User: The target is a CBS domain-containing protein from Cytophagales, possibly just one domain of it. Where does this 63-residue minibinder sit?

Target: MLAAELIDPMLPALKLTDTVGKALDWMQEHRIGQLVLTDQDEYKGLLDEDGLMDVSDDMLLLSNVMARHEQLFVFEHQHLYEVLQTALENRLGVIAVLSDNNDFMGTISVSELIKQFVRDLGILEPGAILILSIDERDYSLAEISRLVESNNVKIISCYFSSAAYGMPDKSRLTLKLNRRDITAVVSTLERFGYQIDAAFANEPIESVDQERLDLLLRYLNT

Starting binder: SNYPVYNMKEDEEALAQVLLEPFISKFGDDILPPDEDGELKLDPDYVQEIYDTLLELVKEANS

Predicted complex (target, then binder):
């Protein structure tokens, strides 16, 4: 997806002729702590709810308020990953999209951008999630892929995470798989020395066990 | 060996924590300033916003 496709047409841009009160009302209505400031088609920066709440006169025009991040924006043809990197690196709540001519085109909600990134990975689709703990020295996606696919299971997406932030010293591999029943995949991976940290499935394992227990109890009572 | 098995519909907070990991590990240097010892710190407010967004997404997917 490109930045132009990520524009939220329901997010308003503030104008220099708007008041602080209007900006706060819009932020409250949209449940957002940041909005883009424009002058006609020119991007003028971002306004934060916290900064505006410190202004005593809510009739003050936004032309008299200092905007921030005037140099933080993306162009309409930039990829979702580039947009996400810029937004997260600068801890943004919204990001402006400009045309190739530097005209303001619209606003991207960073919360919706995060959701779209996760949707693109297919992690929430039907299937299973496996989390492996792997020494980086032993990491071989080629071997893991072969072992998974030898069990007639496909990898929808994967993410390798090295230890970086007071996280465990072990690296992790998160696999989204297209099958709910991963018993054979797990057994195969364990036989080859891979450690499974966790799994996620669409049906509760505990619920399946309770159903089996309930069936047994009904049988014994007849 | 034994490992926890979560349910995507019942264990929404656990799933949201798993979804948070790529944001912390890949972008954390940029959203978490290091301390004096070079140890990275989480920006708890921004990380909490990301987590809340991910939890909302999980809940939407299960609705």
């Amino acid at each position: 997806m490109l930045a132009a496709e990520l524009i939220d047409p329901m997010l308003p841009a503030l104008k220099l002729t708007d008041t602080v009160g209007k900006a706060l009302d819009w932020m409250q209505e949209h449940r957002i702590g940041q909005l883009v400031l424009t002058d006609q088609d020119e991007y003028k920066g971002l306004l934060d709810e916290d900064g505006l709440m410190d202004v005593s006169d809510d009739m003050l025009l936004l032309s008299n308020v200092m905007a921030r991040h005037e140099q933080l924006f993306v162009f309409e043809h930039q990829h979702l990953y580039e947009v996400l990197q810029t937004a997260l690196e600068n801890r943004l709540g919204v990001i402006a999209v400009l045309s190739d001519n530097n005209d303001f085109m619209g606003t991207i909600s960073v919360s919706e951008l995060i959701k779209q990134f996760v949707r693109d990975l297919g992690i929430l689709e039907p299937g299973a999630i496996l989390i492996l703990s792997i020494d980086e020295r032993d990491y071989s996606l080629a071997e893991i892929s072969r072992l998974v696919e030898s069990n007639n299971v496909k990898i929808i997406s994967c993410y390798f995470s090295s230890a970086a932030y007071g996280m465990p010293d072990k690296s992790r591999l998160t696999l989204k798989l297209n099958r709910r029943d991963i018993t054979a995949v797990v057994s195969t991976l364990e036989r080859f020395g891979y450690q499974i940290d966790a799994a996620f499935a669409n049906e509760p394992i505990e619920s399946v066990d309770q159903e089996r227990l309930d069936l047994l109890l009904r049988y014994l009572n007849t | 060996s034994n490992y926890p098995v979560y349910n995507m519909k019942e264990d929404e907070e656990a799933l949201a924590q798993v979804l948070l990991e790529p944001f912390i590990s890949k972008f954390g240097d940029d959203i978490l300033p290091p301390d004096e010892d070079g140890e990275l710190k989480l920006d708890p407010d921004y990380v909490q916003e990301i987590y809340d967004t991910l939890l909302e997404l999980v809940k939407e997917a299960n609705s």

Model: It spans a helical surface around the target's L88 and I114, strands carrying Y159 and F200, and nearby loops. Residues numbered up to 63 here are the binder's; higher numbers are the target's. All structures and effects come from computational predictions, not measurements.

User: What does E21F+F23M+I24Y do in the binder's first helix?

Model: It is predicted to bind worse, so the starting design remains the current lead. F21 still lies against the target's R172 and adds I131 and a backbone hydrogen bond to S161, but has no negative charge to complement the arginine. M23 keeps L88, I114 and F117 while losing L84 and V118. Y24 meets A164, whereas isoleucine grazed Y165 and M167. Poorer hydrophobic filling at 23 may contribute, but no replacement is isolated.

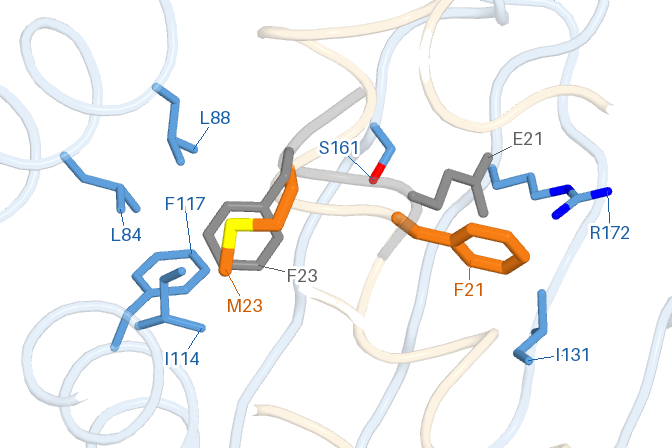
F23M and E21F near the target's L84, L88, I114, F117 and R172, with old side chains gray, new ones orange and target residues blue. Only one of the repeated predictions is pictured each time, with dashes for its possible hydrogen bonds; the text goes by what most predictions agree on, which may be fewer bonds.

User: What about L32V, in a binder strand?

Model: Predicted binding is unchanged. The shorter valine still rests against the target's Y165, as leucine does. The replacement is not kept.

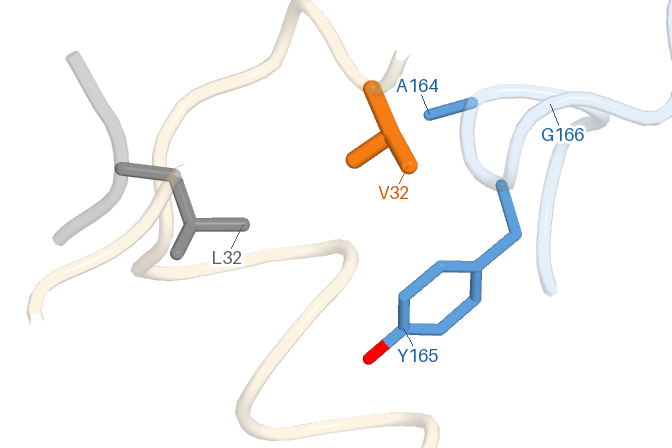
L32V beside the target's A164, Y165 and G166, with the old binder superimposed on the new pose.

User: And T53V, in the second helix?

Model: It ranks about level and is set aside. Valine swaps threonine's hydroxyl for a methyl and touches the same target residues, S111, I114 and K115, suggesting that the hydroxyl matters little.

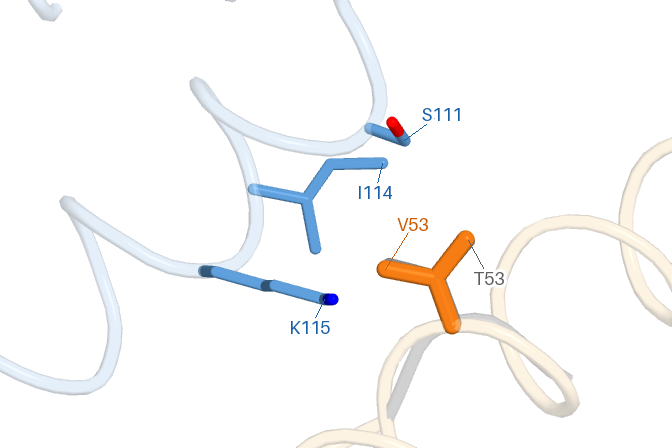
T53V with the target's S111, I114 and K115.

User: What happens with P22L, in the first helix?

Model: The predicted effect is positive, and this becomes the current lead. Proline contacts only the target's Y159; leucine also reaches L121, I123 and T174. It probably fills a largely hydrophobic space that proline leaves open, and restoring a backbone NH may suit the helix. Elsewhere, M8 and L19 gain contact with the target's L124, although M8 and Y46 each lose a hydrogen bond.

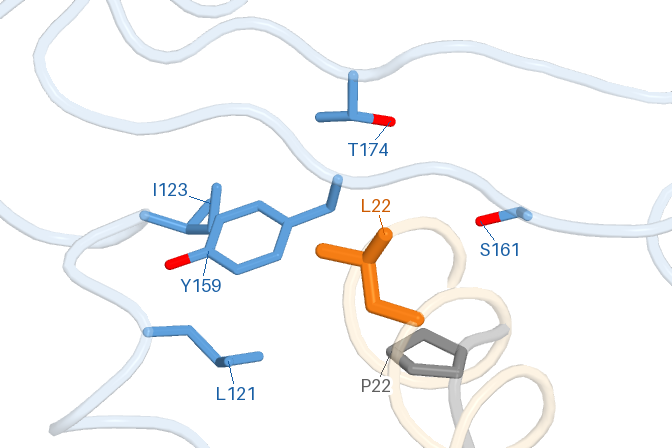
P22L among the target's L121, I123, Y159, S161 and T174.

User: How does D30Y+Y51F+T53V, spread over both helices, compare with that?

Model: Predicted affinity is about the same, so the set is dropped. Y30 removes a negative charge beside the target's E89, touches L88, and hydrogen-bonds to Q85 and, through its backbone, R91. Neither residue at 51 steadily contacts the target, and V53 keeps threonine's partners. The seemingly favorable chemistry at 30 brings no net gain here.

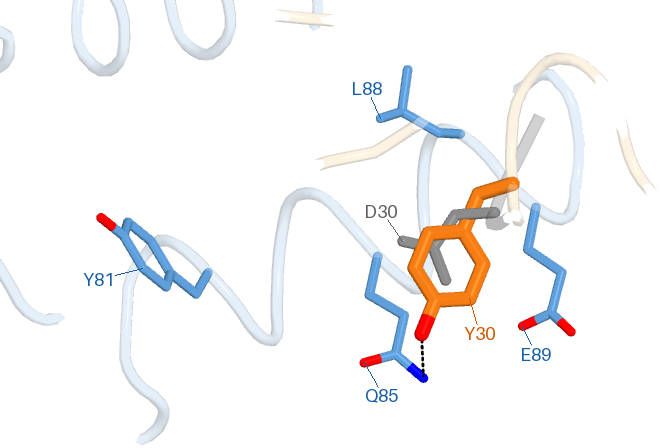
D30Y near the target's Y81, Q85, L88 and E89.

User: Does L32V behave differently with L22 present?

Model: Again the predicted effect is neutral, and L32 stays. Valine now only brushes the target's Y165, which suggests that close packing there is dispensable.

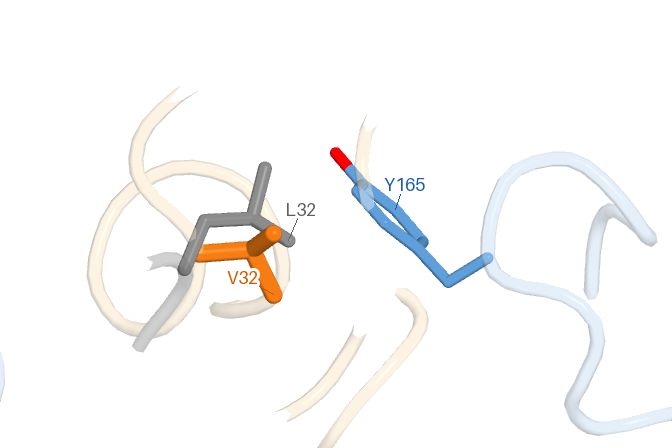
L32V beside the target's Y165.

User: What about I24V, in the first helix?

Model: It ranks alongside the current lead and is not adopted. Both branched side chains lean on the target's Y165, so isoleucine's extra carbon seems to add little.

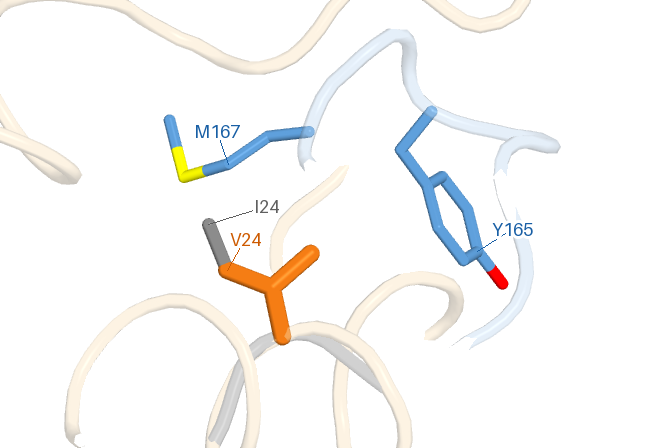
I24V with the target's Y165 and M167.

User: And Q17M, earlier in that helix?

Model: Predicted binding holds steady, so Q17 remains. Methionine settles against the target's M167, which glutamine hardly reaches, but this nonpolar pairing brings no evident benefit.

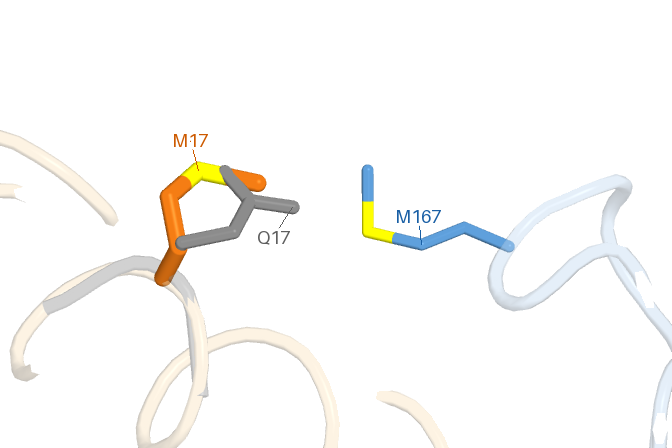
Q17M next to the target's M167.

User: What does D29E do near the end of that helix?

Model: It is predicted to bind about as well and is left out. The longer glutamate retains the backbone hydrogen bond to the target's Y165 but loses aspartate's additional hydrogen bond to it, apparently at little cost.

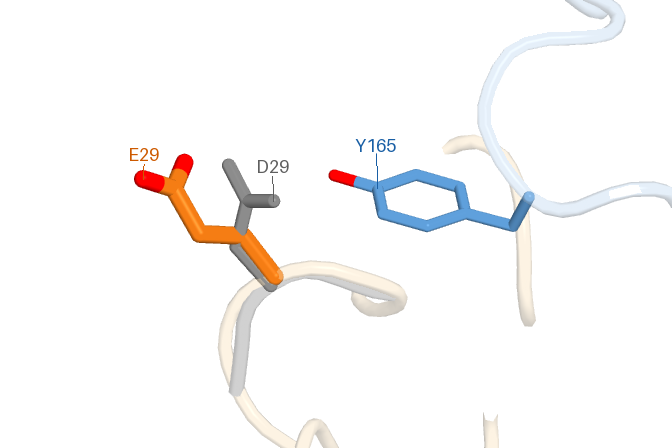
D29E beside the target's Y165.

User: How about D30Y+L32V+L40M, which also alters two strands?

Model: The predicted effect is neutral, and none is carried forward. Y30 lies against the target's Q85 and E89, shedding aspartate's repulsive charge but also its backbone hydrogen bond to E89. V32 loses Y165, while M40 picks it up, where leucine only skimmed A164. These shifts may offset one another, or each may matter little.

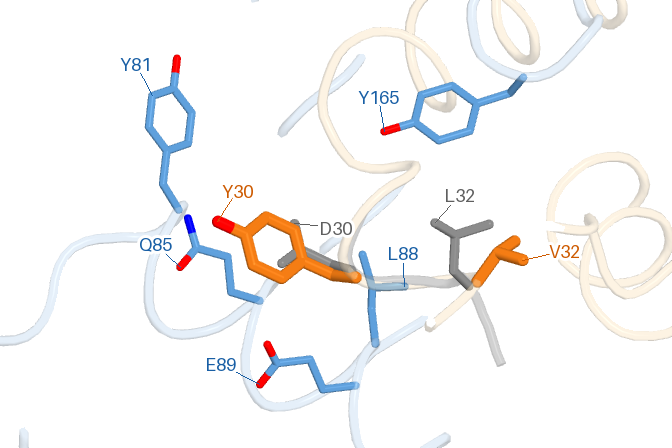
D30Y and L32V with the target's Y81, Q85, L88, E89 and Y165.

User: What happens with D30G?

Model: Predicted affinity is lower, so the current lead stands. Glycine scarcely reaches the target's L88 and E89, giving up aspartate's packing on Q85 and E89 and its backbone hydrogen bond. The binder's L19, L22 and K26 lose contacts too. Removing the charge is evidently not enough; lost packing or a more flexible helix end could explain the decline.

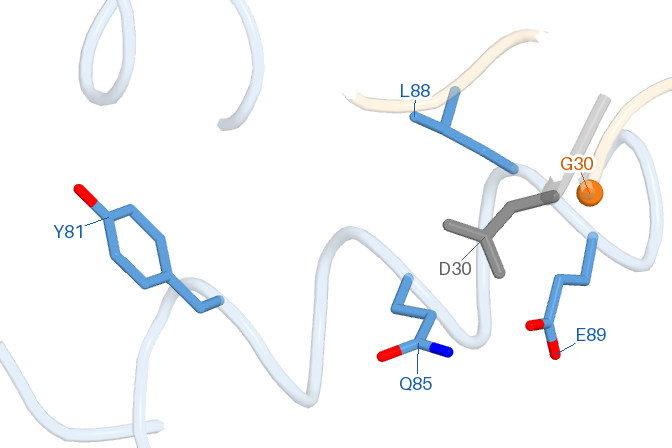
D30G near the target's Y81, Q85, L88 and E89.

User: And F27Q, about a turn earlier?

Model: This design ranks lower and is discarded. Phenylalanine nestles among the target's Y81, L84, Q85, L88 and F117, whereas glutamine leaves them all and meets S162. That mostly hydrophobic patch likely needs a large nonpolar partner, which a polar amide cannot supply.

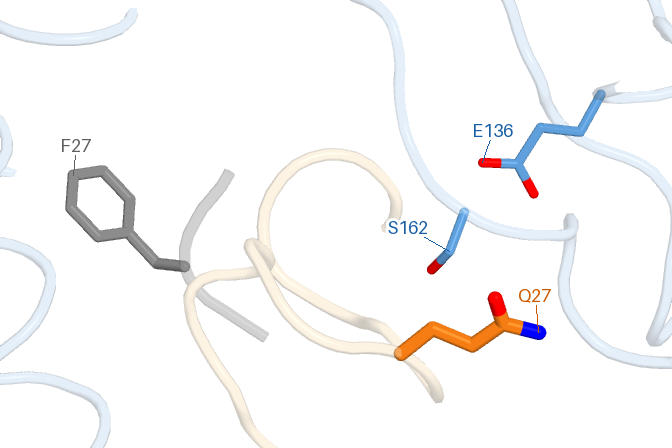
F27Q with the target's E136 and S162, the old binder overlaid on the new pose.

User: What does D30Y+P33A+T53V do?

Model: Predicted binding is improved, making this the current lead. Y30 packs against the target's Q85 and E89 without aspartate's charge, and its backbone now hydrogen-bonds to R91, as does that of L32, while I31 loses its bond there. A33, in a strand, only grazes R91, like proline, and V53 keeps its neighbors. D30Y and T53V gave no gain alongside Y51F, so removing the proline may help the backbone adjust. However, P33A is never tested alone, and the credit belongs to the combination.

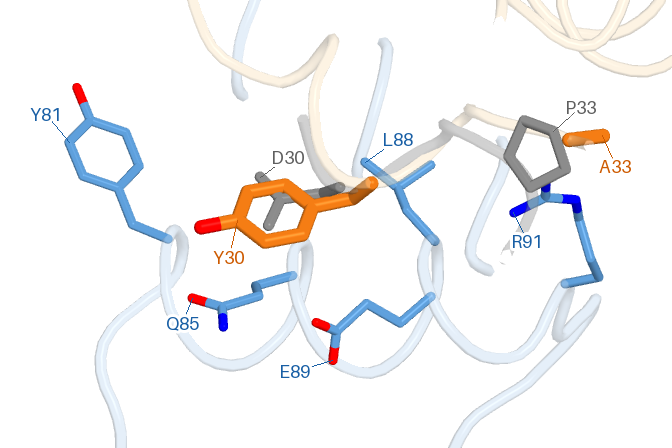
D30Y and P33A near the target's Y81, Q85, L88, E89 and R91.

User: How does P4K+N7D+E21D fare, in the N-terminal stretch and first helix?

Model: Predicted affinity is essentially unchanged, so the set is not retained. K4 loses proline's contact with the target's A198 but preserves the backbone hydrogen bond to A199. Position 7 stays peripheral, brushing N202 and E203 instead of A201. The shorter D21 loses M167 yet keeps P168 and the salt bridge to R172, suggesting that either acid can serve.

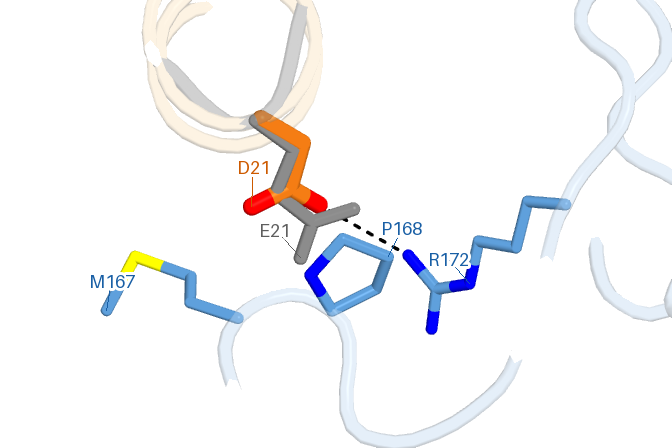
E21D with the target's M167, P168 and R172.

User: And L32M?

Model: It ranks about the same, and leucine stays. Methionine preserves both the packing on the target's Y165 and the backbone hydrogen bond to R91, consistent with a tolerant position.

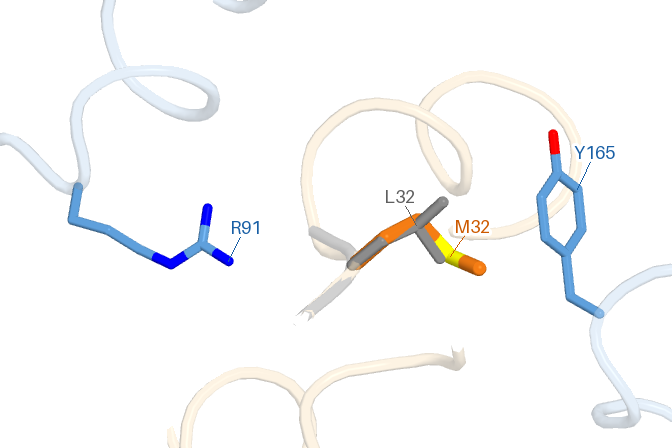
L32M with the target's R91 and Y165.

User: Which design is best overall?

Model: The one carrying P22L+D30Y+P33A+T53V. It is predicted to bind far better than the start, with a confidently modelled interface.

Final binder: SNYPVYNMKEDEEALAQVLLELFISKFGDYILAPDEDGELKLDPDYVQEIYDVLLELVKEANS

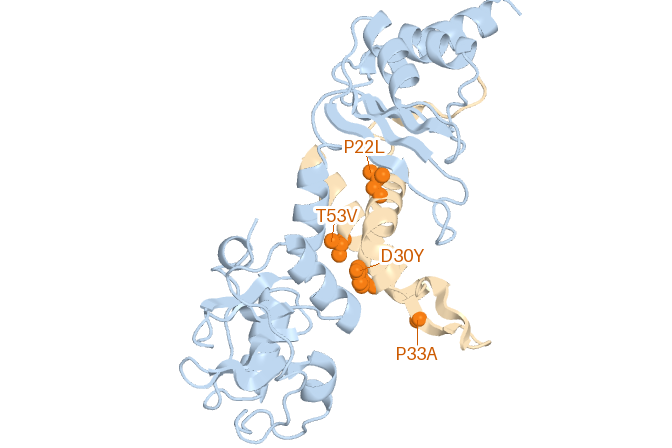
The final complex, with the target pale blue, the binder pale orange and side chains that differ from the start as orange spheres.

User: So what does this target want from a binder?

Model: The predictions favor a hydrophobic face on the first helix: leucine at 22 against the target's L121, I123 and Y159, and phenylalanines at 23 and 27 against L84, L88 and F117. Single replacements support this at 22 and 27; the evidence at 23 is less direct. They also favor Y30 together with A33 and V53, and are compatible with either acid at 21, facing the target's R172.

Other modelled contacts go untested. The binder's Y6 pairs its backbone with the target's A199 and A201, while nonpolar residues at 8, 15 and 18 cover F200. L54 and L57 meet V118, and E56 and E60 form salt bridges with K115.

The predictions disfavor proline at 22, glutamine at 27, glycine at 30 and the combination E21F+F23M+I24Y. Modest changes at 17, 24, 29 and 32, around the target's Y165 and M167, offer no predicted gain.